User: The target is a DUF4142 domain-containing protein from Bacteroidales, possibly just one domain of it. The site is a mostly helical surface beside its N-terminus.

Target sequence: MKKLLLSLLTVSLILTSCGGTSPVKFNDTIVEANETISHVSDSYTETLSAAIASGSYESIAAATDSALVKIDAELDIVKALEAPKGAEEFKNAALKTYQDLRAIVEAGRKFTTLTEESSDEEFDKISDEYDAKMDAYNASFEQLVNTQKAYAKGAGYELK

Starting nanobody: QVQLVESGGGLVQAGGSLRLSCAASRRTSIFQTMAWFRQAPGKEREFVAKIESDGDSTTYGDSVKGRFTISRDKGKNTVYLQMDSLKPEDTAVYYCAATFAFLDSVPESKFYYWGQGTQVTVSS

A model of the two together, with the target as the first chain:
Amino acid sequence: MKKLLLSLLTVSLILTSCGGTSPVKFNDTIVEANETISHVSDSYTETLSAAIASGSYESIAAATDSALVKIDAELDIVKALEAPKGAEEFKNAALKTYQDLRAIVEAGRKFTTLTEESSDEEFDKISDEYDAKMDAYNASFEQLVNTQKAYAKGAGYELK
Amino acid sequence: QVQLVESGGGLVQAGGSLRLSCAASRRTSIFQTMAWFRQAPGKEREFVAKIESDGDSTTYGDSVKGRFTISRDKGKNTVYLQMDSLKPEDTAVYYCAATFAFLDSVPESKFYYWGQGTQVTVSS
Repeated sequence: MKKLLLSLLTVSLILTSCGGTSPVKFNDTIVEANETISHVSDSYTETLSAAIASGSYESIAAATDSALVKIDAELDIVKALEAPKGAEEFKNAALKTYQDLRAIVEAGRKFTTLTEESSDEEFDKISDEYDAKMDAYNASFEQLVNTQKAYAKGAGYELK
Repeated sequence: QVQLVESGGGLVQAGGSLRLSCAASRRTSIFQTMAWFRQAPGKEREFVAKIESDGDSTTYGDSVKGRFTISRDKGKNTVYLQMDSLKPEDTAVYYCAATFAFLDSVPESKFYYWGQGTQVTVSS
């Protein structure tokens, strides 16, 4: 997983936020959610990689269900957050990123439809869909990092 | 089945250069991580370099940093290793490895695809 989302480890001694709630608490909640999401994506993509390499997909159904539960829990946490002033794009980018990981996991489930009788074309079709979802996730994650930087700059924080 | 195929190995004198290539044998999903490992006679296999699918995120083993360059076209399943300032201790079989998983580290057990290796021999 690209782990570019930084915690606010260095906080300016002077907060410049006006009229806002706790910007550090908001950022830290999203960073914690992103760490959970990163562990889920690492575990799932490792399981899928082993399955594709072996041609044996039994573990994918259970791994998919477990990943979805964890992703949906983090989506609920972030949805419930009240975005402080200037943080709406940062919150929305986190939601989009986690939704795109959800789409990767659902695309990965489709490998379980393959059998020894499945054609290379059937495998390629599932692989192409998976790659498309991976591309969307990578783009969303890059945007998430950018919106965190913009939020931190506008709120007077330093990212580490 | 997808196989990784290395090429570009050979015999070279110390101080020389070689460029290794590795590609998947057929179309498959884009590997998130591609890497090079090497194994010298009588030694454990060691990490050389890795590159992510973005084509820019690289990591090198300490023994090759500054002399070797891994490269990859963004979103492609072909990886290269430019080896400059070669030393006799670089003599080894070089293996290409790949995975669809995202990796923070380079444990061998996380790479599920391996080539058969290409011999690099550096003479004095």

How should I read the results?

Advisor: All structures and outcomes are computed predictions, untested by experiment. Numbering runs sequentially along each chain, not by an antibody scheme. Each step swaps nanobody residues in the parent, the best design so far.

User: What does p.Asp104Thr do in CDR3?

Advisor: It is expected to reduce affinity. Asp104 forms a salt bridge with target Lys3, which neutral threonine cannot keep, and the variant has no reliable pose. The parent stays.

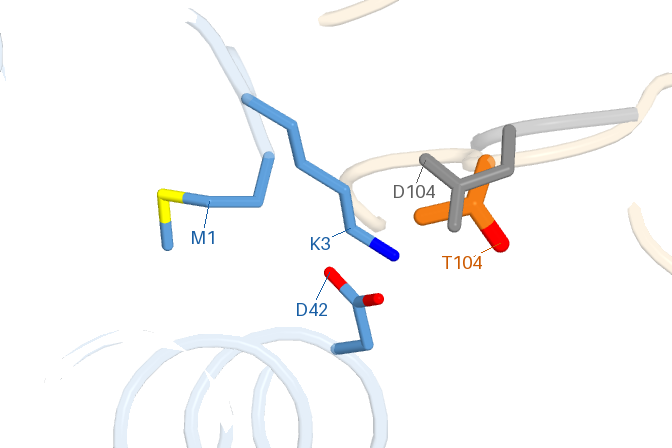
p.Asp104Thr overlaid on the parent's pose near target Met1, Lys3 and Asp42, with old side chains gray, new ones orange and target residues blue. The close-ups each come from a single predicted structure, whose polar contacts are dashed; a bond that most other predictions lack is treated as absent in the text.

User: And p.Arg27Lys + p.Ile30Trp in CDR1?

Advisor: The pair comes out behind in the prediction, its placement uncertain. In the parent, Arg27 pairs with target Asp128, while Ile30 rests against target Asp131 and hydrogen-bonds to it through the backbone. Lysine's shorter reach or tryptophan's bulk could be responsible.

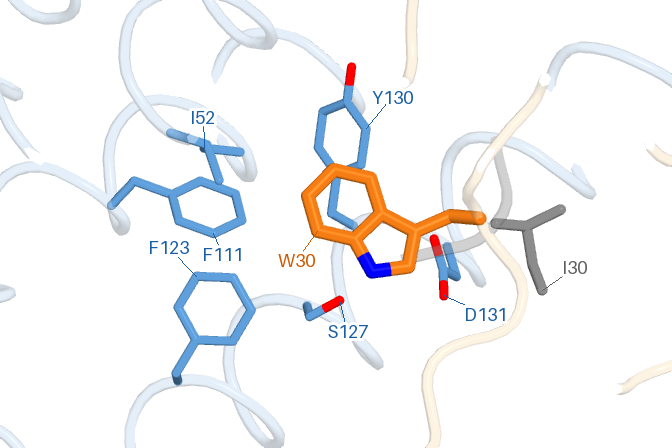
p.Ile30Trp near target Phe123, Ser127, Tyr130 and Asp131.

User: What about p.Arg27Gln + p.Ser29Thr?

Advisor: The modelled interaction gets weaker, and no dependable pose emerges. Glutamine lacks the charge for target Asp128, whereas threonine retains a hydroxyl like the one Ser29 offers target Ser127. That suggests the charge matters, without isolating it.

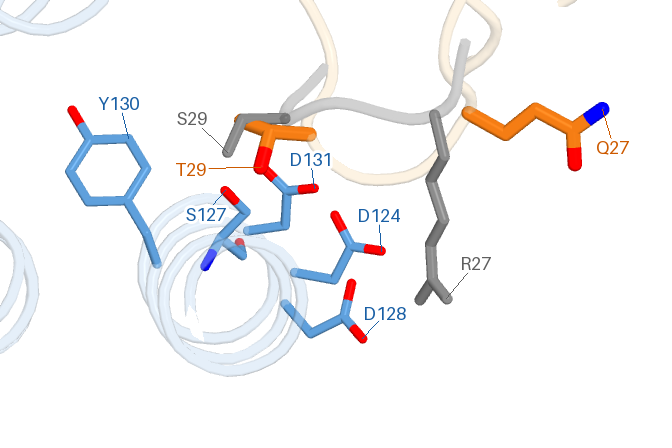
p.Arg27Gln + p.Ser29Thr overlaid on the parent's pose near target Asp124, Ser127 and Asp128.

User: And p.Arg27Thr alone?

Advisor: This comes out behind in the prediction, with no settled placement. Short, neutral threonine cannot replace the salt bridge to target Asp128, so arginine's reach and charge probably suit this acidic patch.

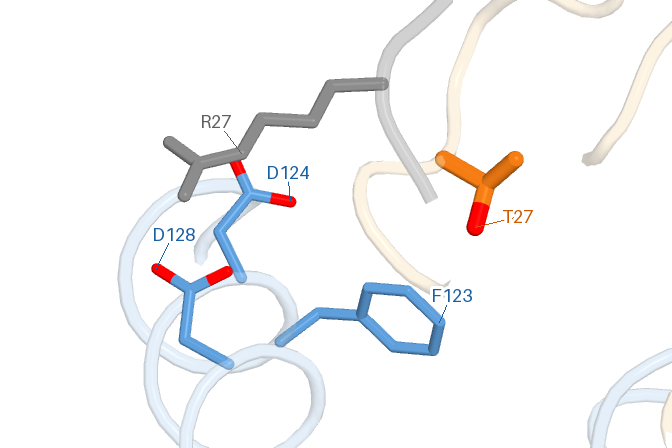
p.Arg27Thr overlaid on the parent's pose near target Phe123, Asp124 and Asp128.

User: How does p.Asp54Glu fare in CDR2?

Advisor: Affinity is expected to fall. Asp54 only grazes target Lys2 and glutamate keeps its charge, so the contacts don't explain why the pose becomes uncertain.

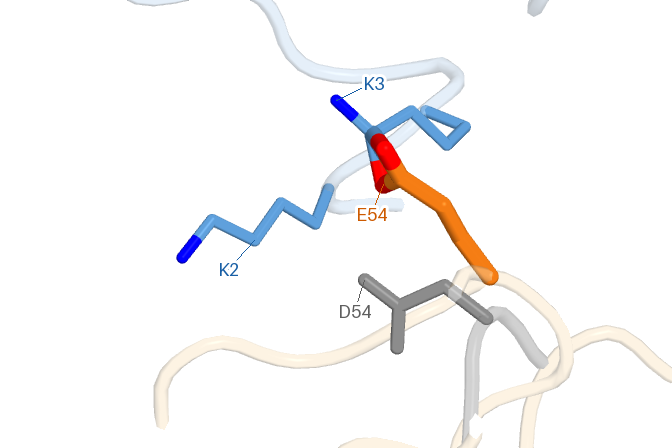
p.Asp54Glu near target Lys2 and Lys3.

User: What of p.Phe100Leu + p.Tyr112Leu in CDR3?

Advisor: Together they weaken the modelled interaction, leaving the pose unresolved. Phe100 lies against target Ser49 and Ile52. Tyr112 covers target Glu46, Ser49 and Ala50 and hydrogen-bonds to Glu46, which leucine's side chain cannot do. Either swap could be responsible.

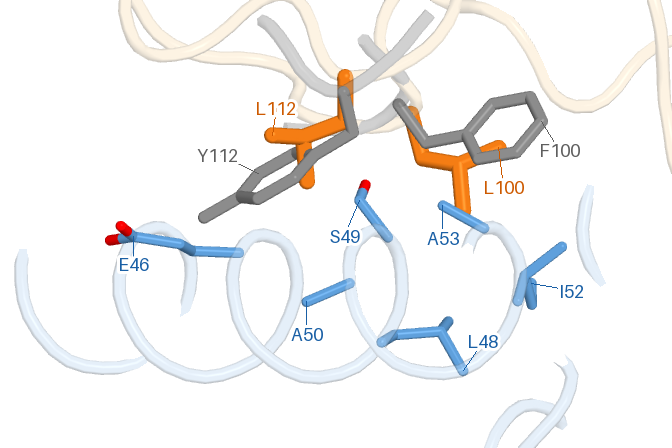
p.Phe100Leu + p.Tyr112Leu near target Glu46, Ser49, Ala50 and Ile52.

User: And p.Ala101Leu?

Advisor: It is expected to reduce affinity. Ala101 sits against target Thr45 and Glu46, perhaps too closely to admit leucine, though the variant's pose is too doubtful to tell. The starting design is still the parent.

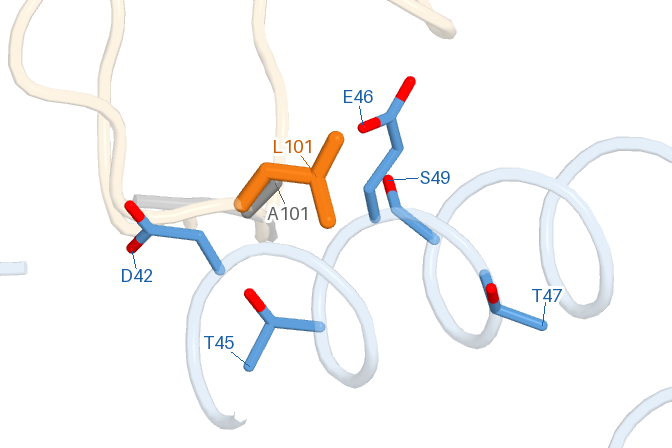
p.Ala101Leu overlaid on the parent's pose near target Asp42, Thr45 and Glu46.

User: What happens with p.Ser29Thr + p.Phe100Leu?

Advisor: The modelled interaction gets much stronger, making this the new parent. Thr29 keeps the hydrogen bond to target Ser127 and adds packing against Tyr130, plausibly through its extra methyl. Leu100 trades target Ile52 for Leu48, keeping the packing and backbone hydrogen bond at Ser49. Neither swap earns the credit alone, but their earlier setbacks may reflect their partners, Gln27 and Leu112.

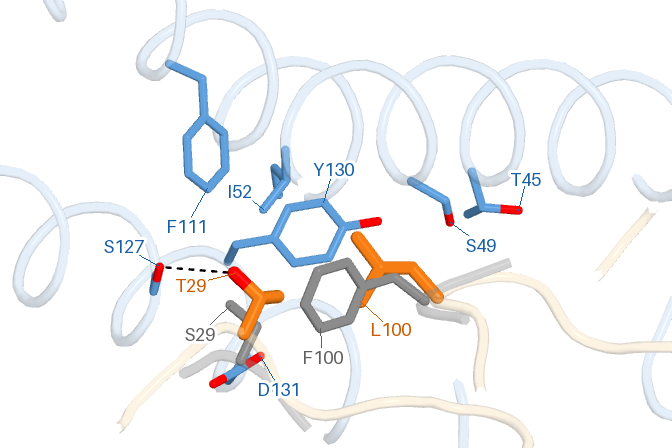
p.Ser29Thr + p.Phe100Leu near target Ser49, Ile52, Ser127 and Tyr130.

User: How about p.Phe102Leu + p.Tyr112Thr?

Advisor: That comes out far behind in the prediction. The nanobody binds in a different pose: where Phe102 touches target Met1, Lys2 and Met134, Leu102 meets another patch, including target Val31, Phe141 and Leu144. Thr112 makes no lasting contact. Losing both rings may unseat CDR3.

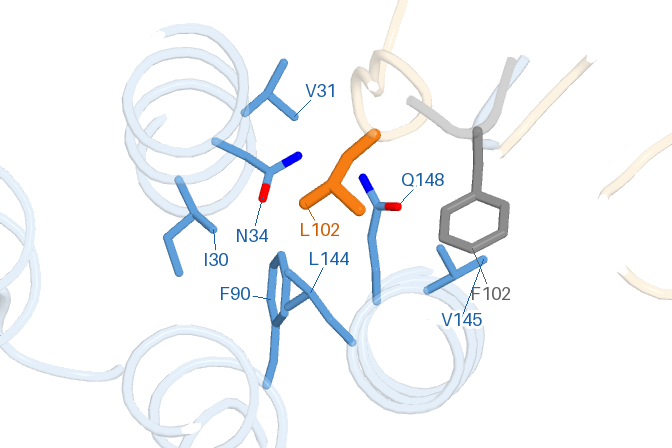
p.Phe102Leu, with the parent laid onto the new pose, near target Val31, Asn34, Leu144 and Val145.

User: And p.Thr28Pro + p.Phe102Tyr, in CDR1 and CDR3?

Advisor: They are expected to reduce affinity sharply. Pro28, like threonine, only brushes the target, while Tyr102 keeps target Met1 but loses Lys2 and Met134. Proline may constrain CDR1, or the added hydroxyl may fit poorly.

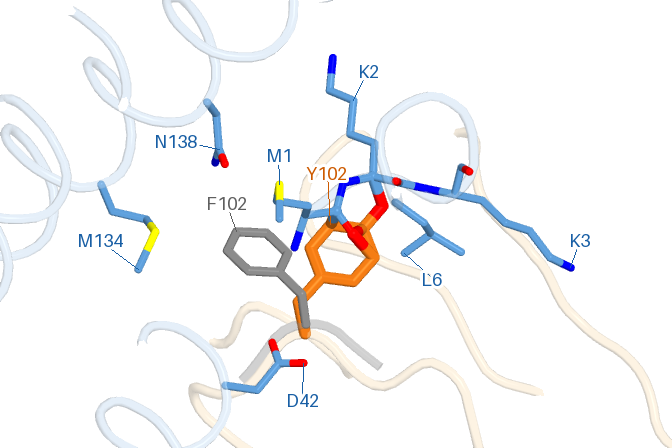
p.Phe102Tyr near target Met1, Lys2, Asp42 and Met134.

User: What does p.Leu100Val do?

Advisor: The modelled interaction gets much weaker, with no trustworthy pose. Leu100 reaches target Leu48 and Ser49. Valine is also hydrophobic, but it is shorter and branches next to the backbone, so it probably fills this space less well than leucine or phenylalanine.

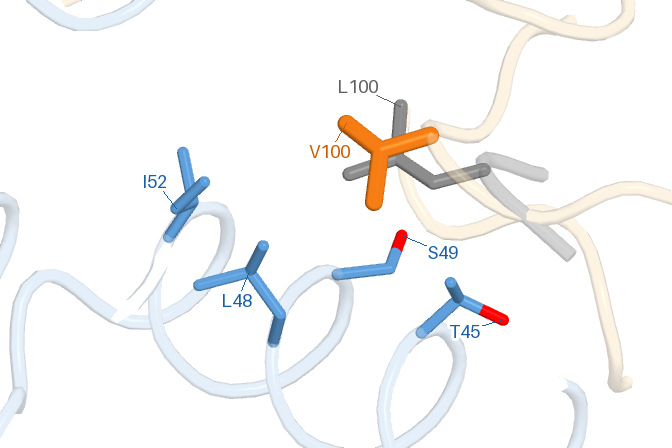
p.Leu100Val near target Thr45, Leu48, Ser49 and Ile52.

User: And p.Phe102Trp?

Advisor: This swap is expected to enhance affinity and joins the parent. Trp102 lies against target Met1 and Lys2 but gives up Met134. Its broader ring may cover the N-terminus better, although the contacts alone don't explain the gain.

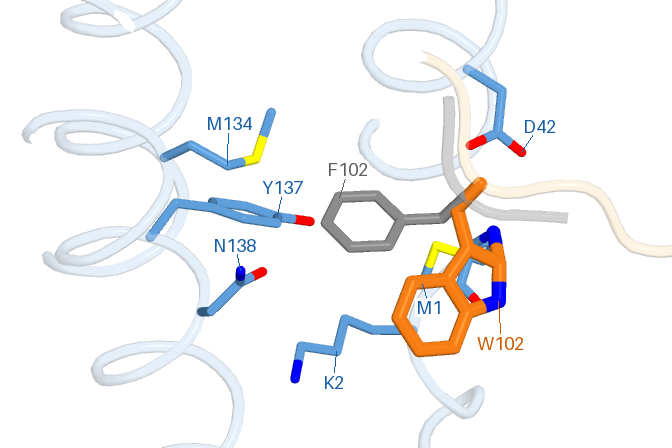
p.Phe102Trp near target Met1, Lys2 and Met134.

User: What about p.Glu52Met + p.Tyr112His, in CDR2 and CDR3?

Advisor: The pair comes out ahead in the prediction and is carried forward. His112 preserves the packing on target Glu46, Ser49 and Ala50, while its hydrogen bond goes to Ser49 instead of Glu46. The nanobody's Thr29 gains a backbone hydrogen bond to target Ser127. Neither Glu52 nor Met52 holds a steady contact, but removing negative charge could help against an acidic surface, so credit is unresolved.

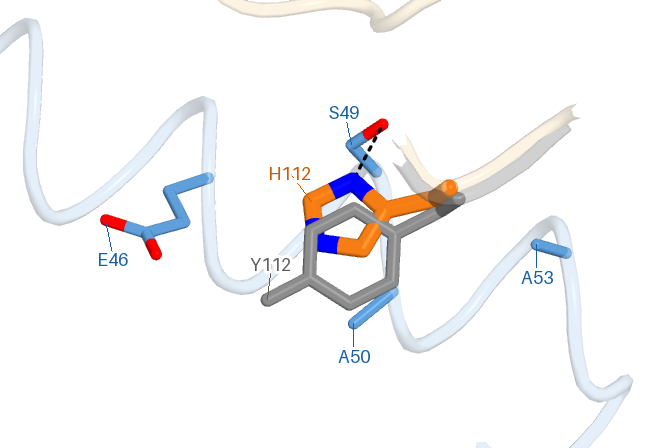
p.Tyr112His near target Glu46, Ser49, Ala50 and Ala53.

User: And p.Ile30Leu + p.His112Gln?

Advisor: Predicted affinity is essentially unchanged, so the parent stays. Leu30 keeps the backbone hydrogen bond to target Asp131 but loses the packing. Gln112 still hydrogen-bonds to target Ser49 and touches Ala50, but leaves Glu46. The nanobody's Arg26 also loses its salt bridge to target Asp120. The retained hydrogen bonds may matter more than these losses.

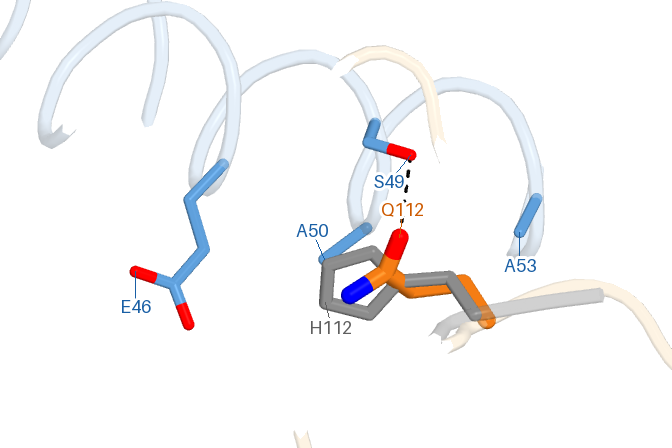
p.His112Gln near target Glu46, Ser49, Ala50 and Ala53.

User: How does p.Leu100Thr + p.Ala101Asn fare?

Advisor: It falls far behind in the prediction and is dropped. Both new residues hydrogen-bond to target Thr45, but Thr100 loses target Leu48 and the pose shifts. The nanobody's Arg26 and Tyr113 gain packing, while its Thr29 and His112 lose hydrogen bonds and Trp102 leaves target Met1. The new polar contacts apparently cannot repay that disruption.

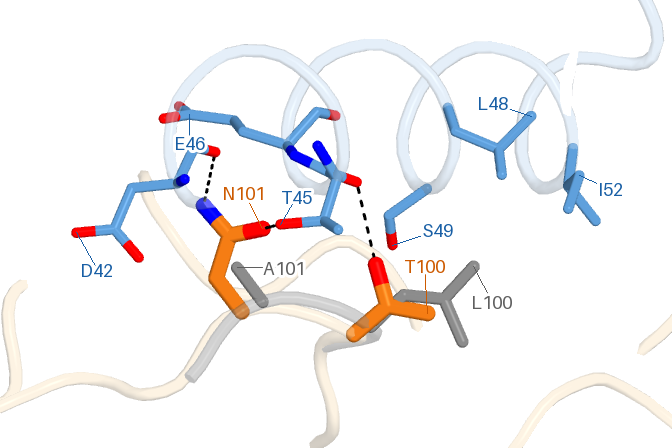
p.Leu100Thr + p.Ala101Asn near target Thr45, Glu46, Leu48 and Ser49.

User: Which design is best overall?

Advisor: The one carrying p.Ser29Thr + p.Glu52Met + p.Phe100Leu + p.Phe102Trp + p.Tyr112His. It comes out far ahead of the start in the prediction, with a confidently modelled interface.

Final sequence: QVQLVESGGGLVQAGGSLRLSCAASRRTTIFQTMAWFRQAPGKEREFVAKIMSDGDSTTYGDSVKGRFTISRDKGKNTVYLQMDSLKPEDTAVYYCAATLAWLDSVPESKFHYWGQGTQVTVSS

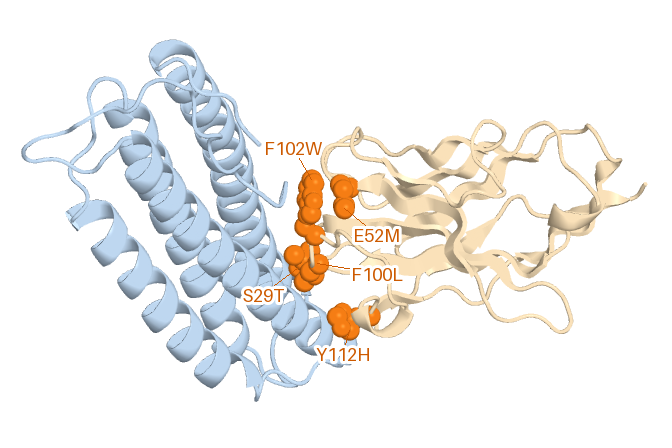
The final complex, target pale blue and nanobody pale orange, with side chains that differ from the start as orange spheres.

User: So what does this target want from a binder?

Advisor: In CDR1, the predictions favor Arg26 and Arg27 facing target Asp120, Asp124 and Asp128, threonine at 29 for target Ser127 and Tyr130, and isoleucine or leucine at 30 beside target Asp131.

In CDR3, they favor leucine at 100 against target Leu48 and Ser49, small alanine at 101, tryptophan at 102 by the target's N-terminus, and aspartate at 104. Position 112 suits a side chain able to both pack and hydrogen-bond near target Ser49, such as histidine or glutamine. Thr99, Lys110 and Tyr113, never swapped, hold target Ser49, Glu46 and Ala53 respectively.

They disfavor replacing Arg27, neutralizing Asp104, lengthening Asp54, shortening Leu100 and enlarging Ala101. Leucine or threonine at 112 also looks risky, though each appears only alongside another swap.